# Editing a nanobody against a bacterial DUF302 protein

The starting design is a 119-residue nanobody that rests all three of its binding loops, the CDRs, against a bacterial DUF302 domain-containing protein.

Target: MLAGLFHWYSPYDVAQTARQLEDALKVQGFTIFTHFDHSRAAQEVGYQMLPTVVLVFGNPKGGTPLMLAAPTLAIDLPSKILIRQDKNLTVEVFFNTMAYLKERHHLINMDKEVIDFDQKVREIIRSSLRPHHRCV

Starting design: QVQLVESGGGLVQAGGSLRLSCGASGTSLIILMMGWYRQASGKQRELVASIFDDGRTNYADSVKGRFTISRDNAKNTVYLQMNSLKPEDTAVYYCKALINGENDSAEYWGQGTQVTVSS

Numbering runs sequentially along each chain, with no antibody scheme, and residues belong to the binder unless marked as the target's.

In CDR3, Leu98, Asn100 and Ser105 lie along the target strand from His7 to Tyr9, with Leu98 also reaching target Thr90. Leu32 of CDR1 joins Phe52 and Arg56 of CDR2 around target Pro11. Ile30 meets target His133 and Arg134, while framework Tyr37 leans on target Asn88.

All structures and effects described here come from computational prediction, not measurement. Each variant is built on and compared with the reference, the best design so far.

## E107P

Problem: What does proline do in place of this CDR3 glutamate?

Solution: Predicted affinity is lower. Glu107 only grazes target Tyr9, yet the variant has no reliable pose. Proline's constraint on the backbone may matter more than that faint contact.

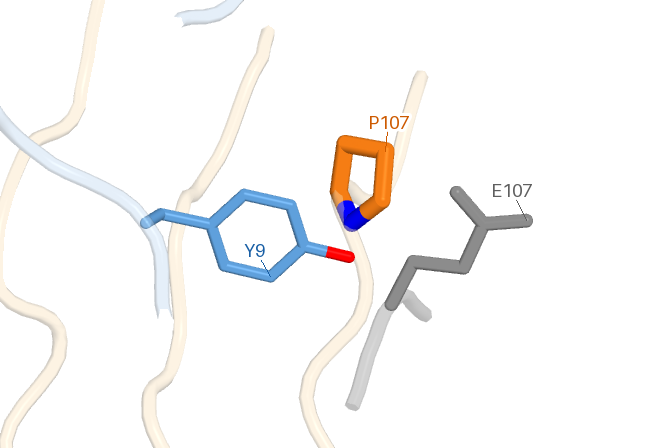
E107P beside target Tyr9, with the old side chain gray, the new one orange and target residues blue. Dashes in these pictures mark polar contacts in a single prediction; the text follows the consensus of the predictions, so the two can differ.

## I30T and D104G

Problem: How do smaller residues fare in CDR1 and CDR3?

Solution: The variant is a poorer predicted binder and cannot be placed with confidence. Threonine offers less hydrophobic surface where Ile30 meets target His133 and Arg134, and glycine may loosen the loop where Asp104 skims target His7 and Trp8. Either could be responsible.

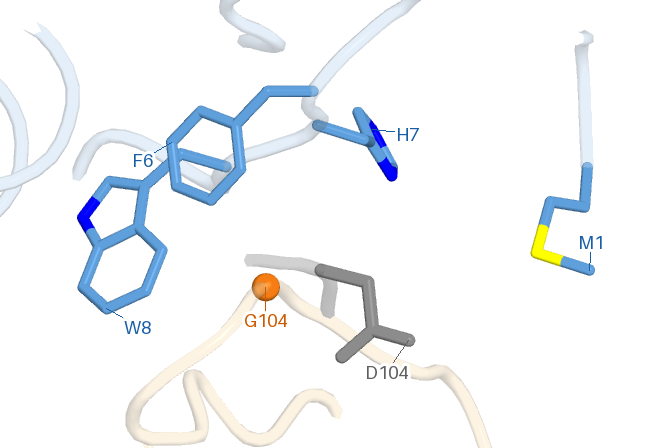
D104G with target Met1, Phe6, His7 and Trp8.

## S28E and L32W

Problem: What if CDR1 takes an acid and a large aromatic ring?

Solution: The result is a predicted loss. Position 28 has no lasting contact either way, and Trp32 meets target Tyr9 and Pro11 as leucine does. Trp109 gains contact with target Asn88, but Arg56 loses its hydrogen bond to target Pro11, perhaps because the added bulk changes how the binder sits.

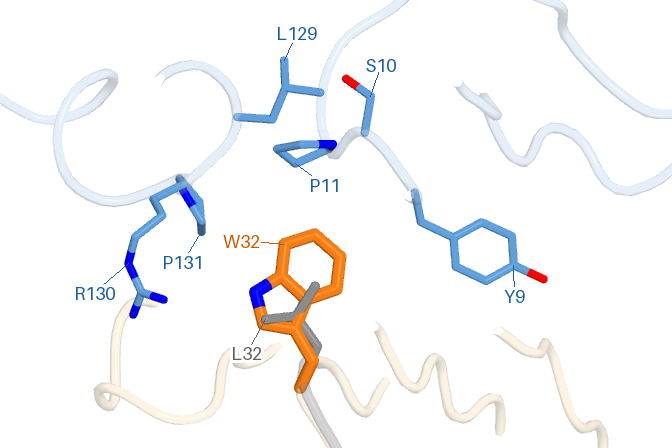
L32W near target Tyr9, Ser10 and Pro11, with the old binder laid onto the new pose.

## F52W and L98D

Problem: What comes of a larger CDR2 ring and an added CDR3 charge?

Solution: Predicted affinity falls, and no dependable pose emerges. In the reference, Phe52 rests on target Pro11 and Leu98 on target Tyr9 and Thr90. Burying aspartate in leucine's place is probably costly, though its effect is not isolated.

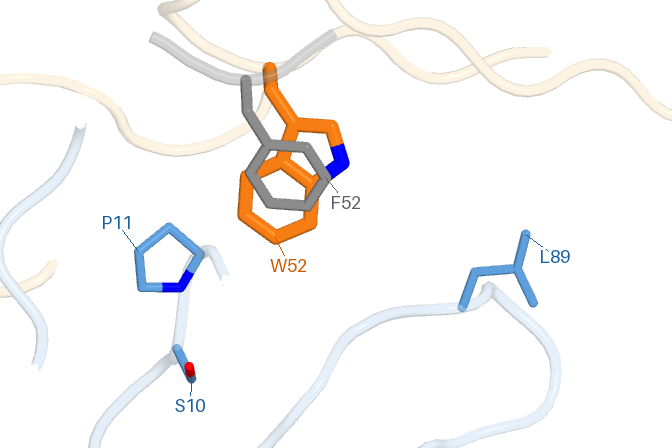
F52W with target Ser10, Pro11 and Leu89.

## L32V and D104Q

Problem: How does a shorter CDR1 side chain combine with a neutral amide in CDR3?

Solution: This is a better predicted binder and becomes the reference. Val32 keeps contact with target Pro11 while easing off Tyr9. Where Asp104 brushes the target strand, the longer Gln104 reaches target Met1 and hydrogen-bonds to the backbone of target Leu5. Ser105 adds packing against target Trp8. These additions may outweigh a new closeness between Glu102 and the like-charged target Glu123.

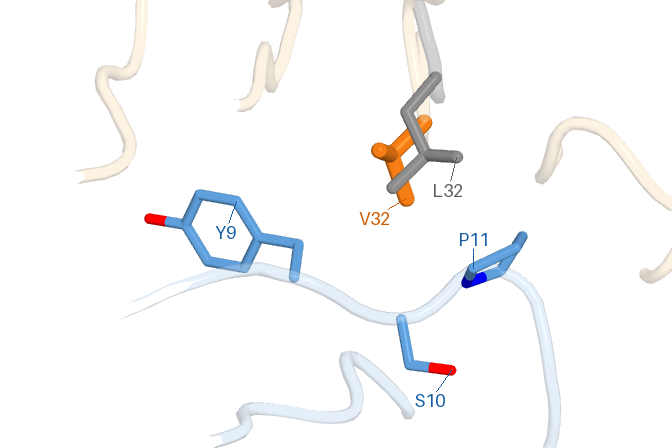
L32V with target Tyr9, Ser10 and Pro11.

## L98A and Q104D

Problem: What happens when CDR3 trades leucine for alanine and regains its aspartate?

Solution: Predicted affinity is far lower, and the pose is uncertain. Alanine lacks the bulk that Leu98 sets against target Tyr9, and aspartate may be too short to reach target Met1 and Leu5 as Gln104 does. Both could contribute.

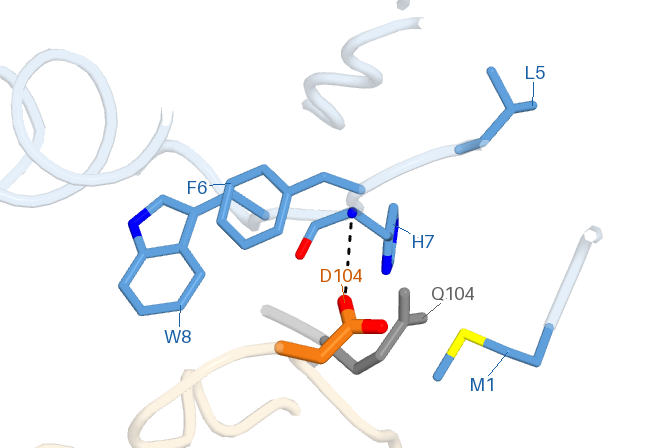
Q104D among target Met1, Leu5, Phe6, His7 and Trp8.

## D53S and D54V

Problem: What follows from replacing two neighboring acids in CDR2?

Solution: The pair brings a predicted gain and is carried forward. Ser53 touches target Pro131 more lightly than Asp53 does, but Val54 settles against target Pro11, Tyr12 and Pro131, where Asp54 makes only glancing contacts. A patch of proline and tyrosine rings plausibly suits a nonpolar side chain better than a carboxylate, which prefers water.

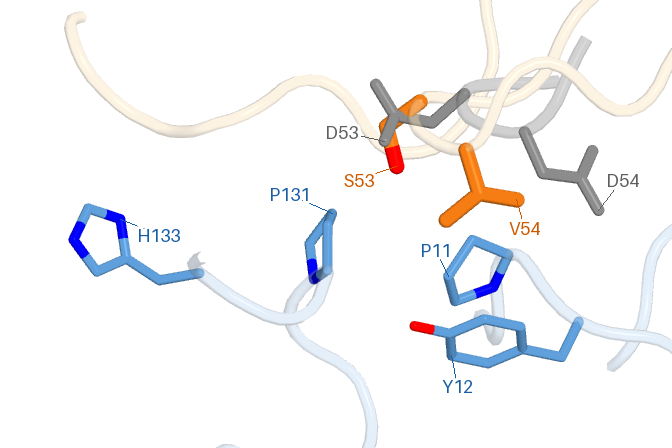
D53S and D54V with target Pro11, Tyr12, Pro131 and His133.

## V54W and L98T

Problem: How does the design respond to tryptophan in CDR2 and threonine in CDR3?

Solution: It becomes a far poorer predicted binder. Trp54 keeps target Pro11 and Pro131 but loses valine's contact with Tyr12. Thr98 keeps target Tyr9 but loses Thr90. Glu107 now packs against and hydrogen-bonds to target Tyr9, apparently too little to offset thinner packing at both sites.

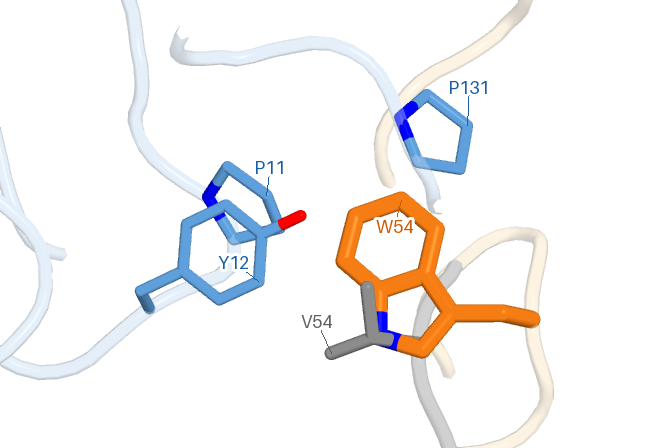
V54W with target Pro11, Tyr12 and Pro131.

## E102W and S105F

Problem: What do two aromatic residues do in CDR3?

Solution: They cause a large predicted loss. Trp102 lies against target Arg122 and Arg126 and removes the like-charge pairing with target Glu123, but forfeits the salt bridge to target Arg122. Phe105 keeps the backbone bond to target His7 while losing serine's side-chain bond to it and the contact with target Trp8. Target Thr90 also passes from Leu98 to Phe52. Aromatic surface seems a poor substitute for these polar interactions.

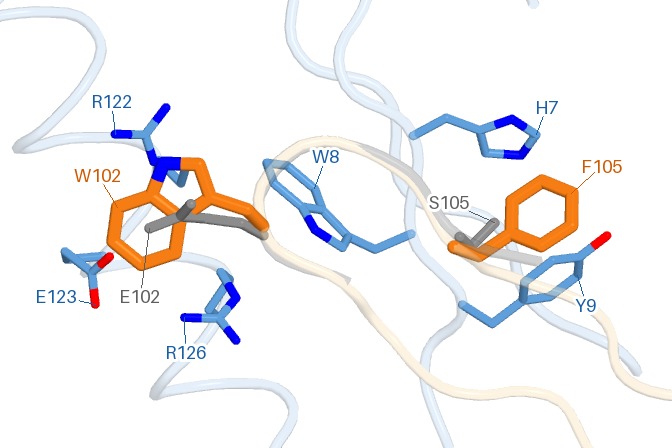
E102W and S105F with target His7, Trp8, Tyr9, Arg122, Glu123 and Arg126.

## R56H and N100T

Problem: What if polar residues in CDR2 and CDR3 give way to other polar residues?

Solution: Predicted affinity drops sharply, leaving no trustworthy pose. Arg56 and Asn100 hydrogen-bond to the target backbone at Pro11 and Tyr9, respectively. Such bonds depend on reach and angle, which histidine and threonine may not reproduce.

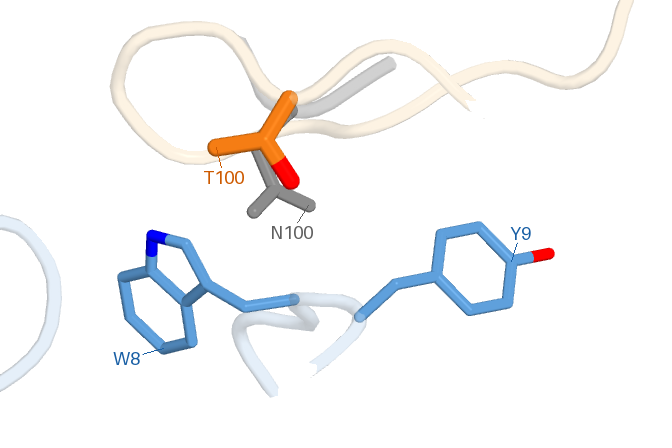
N100T beside target Trp8 and Tyr9.

## G101L

Problem: Does giving this CDR3 glycine a side chain matter?

Solution: Predicted affinity is about the same, so the reference keeps Gly101. Both residues bond to target Trp8 and Arg126 through their backbone, which may explain the tolerance. New contacts from Phe52 to target Leu89 and Thr90, and from Arg56 to target Tyr12, bring no clear benefit.

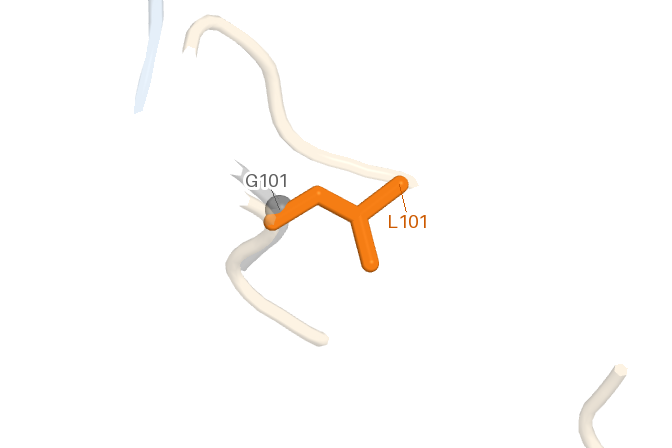
G101L, with no target residue close enough to be drawn.

## S53G and R56Q

Problem: How do glycine and glutamine fare in CDR2?

Solution: The variant is a much poorer predicted binder. Position 53 stays marginal, while Gln56 loses arginine's bond to target Pro11 and finds no stable partner. In CDR3, Gly101 and Glu102 lose their bonds to target Trp8, and Asn103 leaves target Phe6. Ser28 and Ile30 pick up target Arg126, suggesting a disturbance across the interface.

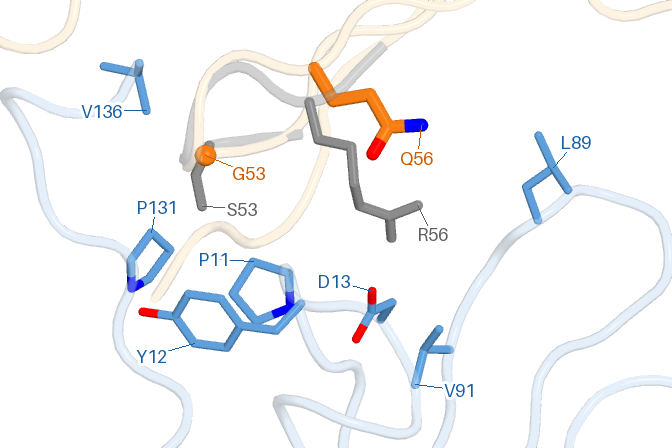
S53G and R56Q with target residues including Pro11, Tyr12, Asp13 and Pro131.

## R56K and N103I

Problem: What results from a different positive residue in CDR2 and a hydrophobic one in CDR3?

Solution: Predicted affinity is lower, and the pose shifts. Lys56 retains the charge but not the bond to target Pro11. Asn103 packs against target Phe6 and bonds to target His7 and Arg122, whereas Ile103 merely skims that arginine. Glu102 gains a backbone bond to target Arg122, but CDR3 bonds to target Trp8 and Leu5 disappear.

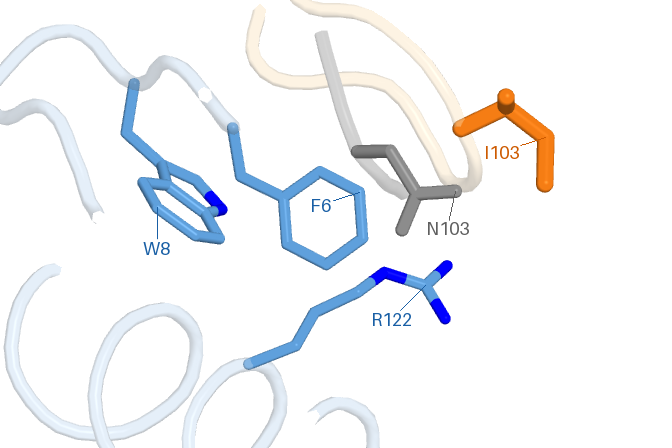
N103I with target Phe6, Trp8 and Arg122.

## M33Y and F52W

Problem: What is the effect of bulkier residues in CDR1 and CDR2?

Solution: Together they give a predicted loss. Tyr33 lacks methionine's light touch on target Thr90. Trp52 keeps target Pro11 and adds Thr90, but Leu98 loses that same threonine, so the larger ring may simply take over a neighbor's contact.

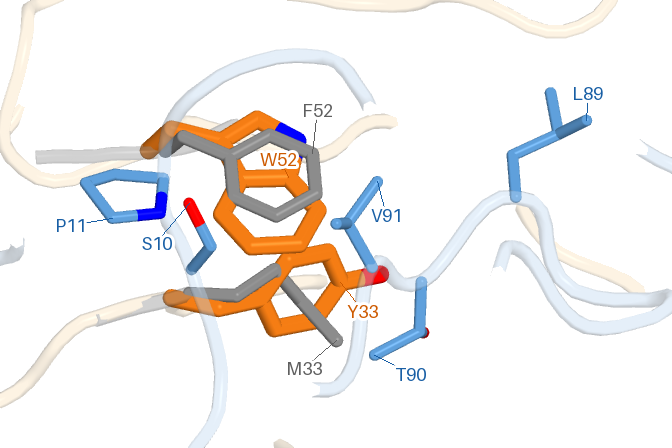
F52W and M33Y with target Ser10, Pro11, Leu89, Thr90 and Val91.

## S105G

Problem: What happens when this CDR3 serine loses its side chain?

Solution: Predicted affinity is higher, and Gly105 joins the reference. Serine's packing along target His7 to Tyr9 goes, as does the bond from Gln104 to target Leu5, but glycine holds target His7 through backbone bonds alone. Phe52 gains target Leu89 and Thr90, and Arg56 gains target Tyr12. Similar gains accompany G101L without benefit, so glycine's own fit against the strand may be the better explanation.

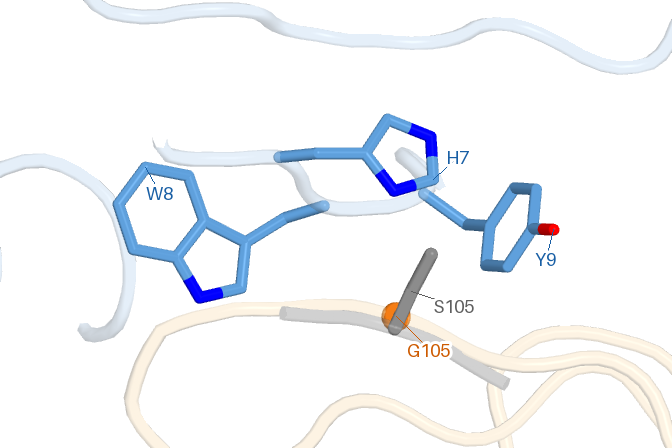
S105G along target His7, Trp8 and Tyr9.

## L98F

Problem: How does phenylalanine compare with leucine in CDR3?

Solution: It makes a poorer predicted binder. Both residues contact target Tyr9 and Thr90, but now Phe52 loses target Leu89 and Thr90, and framework Leu47 loses target Asn88. The ring may hold this neighboring surface away from the binder.

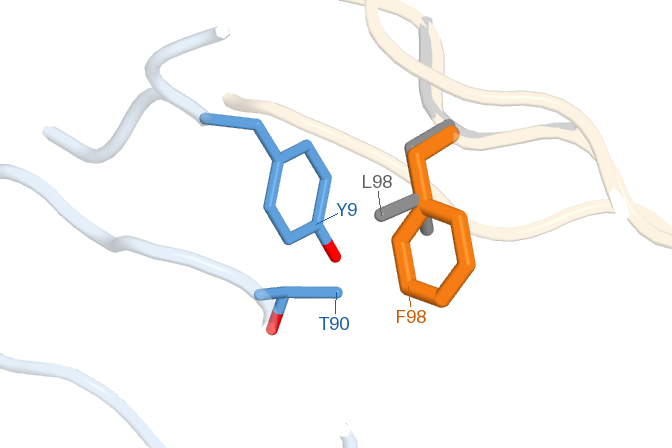
L98F beside target Tyr9 and Thr90.

## G105P

Problem: What if CDR3 exchanges flexible glycine for rigid proline?

Solution: A predicted loss follows. Pro105 lies against target His7 and Tyr9, but glycine's hydrogen bonds to that histidine vanish, consistent with proline having no backbone NH to donate. Val32 also loses target Ser10, and Phe52 loses target Leu89.

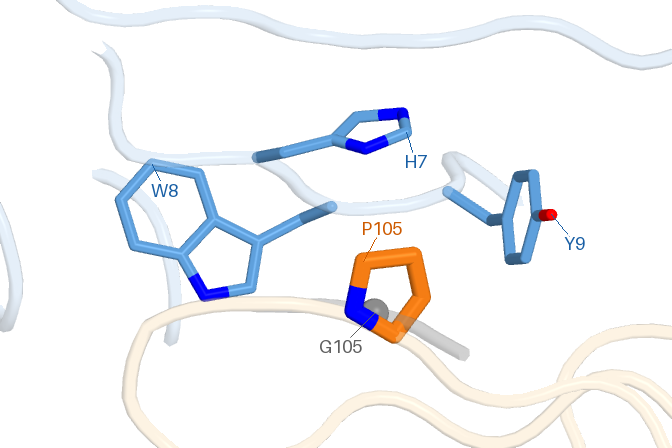
G105P along target His7, Trp8 and Tyr9.

## L98I and N103D

Problem: How do two CDR3 edits that preserve size play out?

Solution: Predicted affinity is lower. Ile98, branched nearer its backbone, keeps target Tyr9 but misses Thr90. Asp103 retains target Phe6 and His7 yet loses the hydrogen bond to target Arg122, despite its complementary charge. Contacts from Val32, Phe52 and Asn58 to target Ser10, Leu89 and Asn88, respectively, also go.

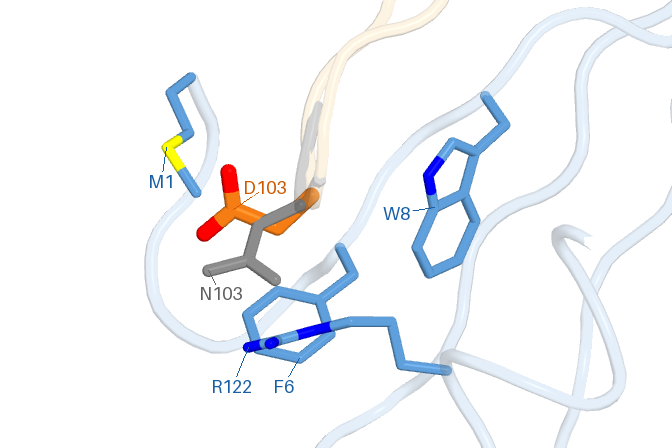
N103D with target Met1, Phe6, Trp8 and Arg122.

## The final design

The best design carries L32V, D53S, D54V, D104Q and S105G. It is a far better predicted binder than the start, with a confidently modelled interface.

Final sequence: QVQLVESGGGLVQAGGSLRLSCGASGTSLIIVMMGWYRQASGKQRELVASIFSVGRTNYADSVKGRFTISRDNAKNTVYLQMNSLKPEDTAVYYCKALINGENQGAEYWGQGTQVTVSS

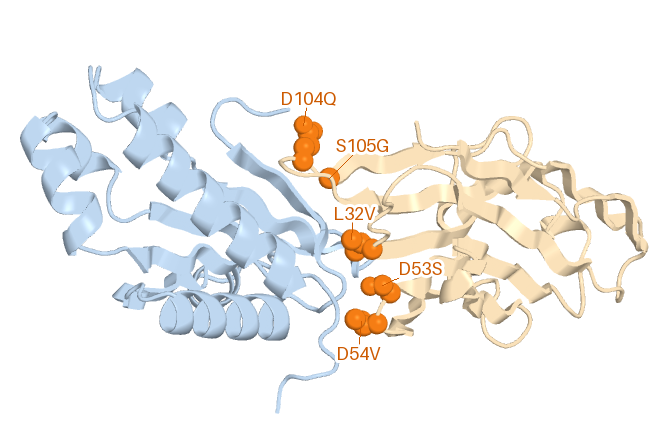
The final complex, with the target pale blue, the binder pale orange and side chains that differ from the start as orange spheres.

## What this target wants

The predictions favor a CDR3 that hydrogen-bonds along the target strand from His7 to Tyr9, largely through its own backbone. Glycine suits position 105 better than serine or proline, while position 101 tolerates leucine. Polar side chains complete the fit: Asn100 bonds to the backbone of target Tyr9, Glu102 and Asn103 engage target Arg122, and Gln104 reaches target Met1.

Around target Pro11, the favored arrangement is compact and hydrophobic, with valines at 32 and 54 alongside Phe52, and Arg56 supplying a bond to the target backbone. Against target Tyr9 and Thr90, Leu98 is preferred, as every variant that replaces it has lower predicted affinity.

The predictions argue against tryptophan at 32, 52, 54 or 102, proline at 105 or 107, and replacing Arg56, Asn100 or Asn103. Apart from the prolines, those warnings come from paired edits, so each residue's share remains uncertain.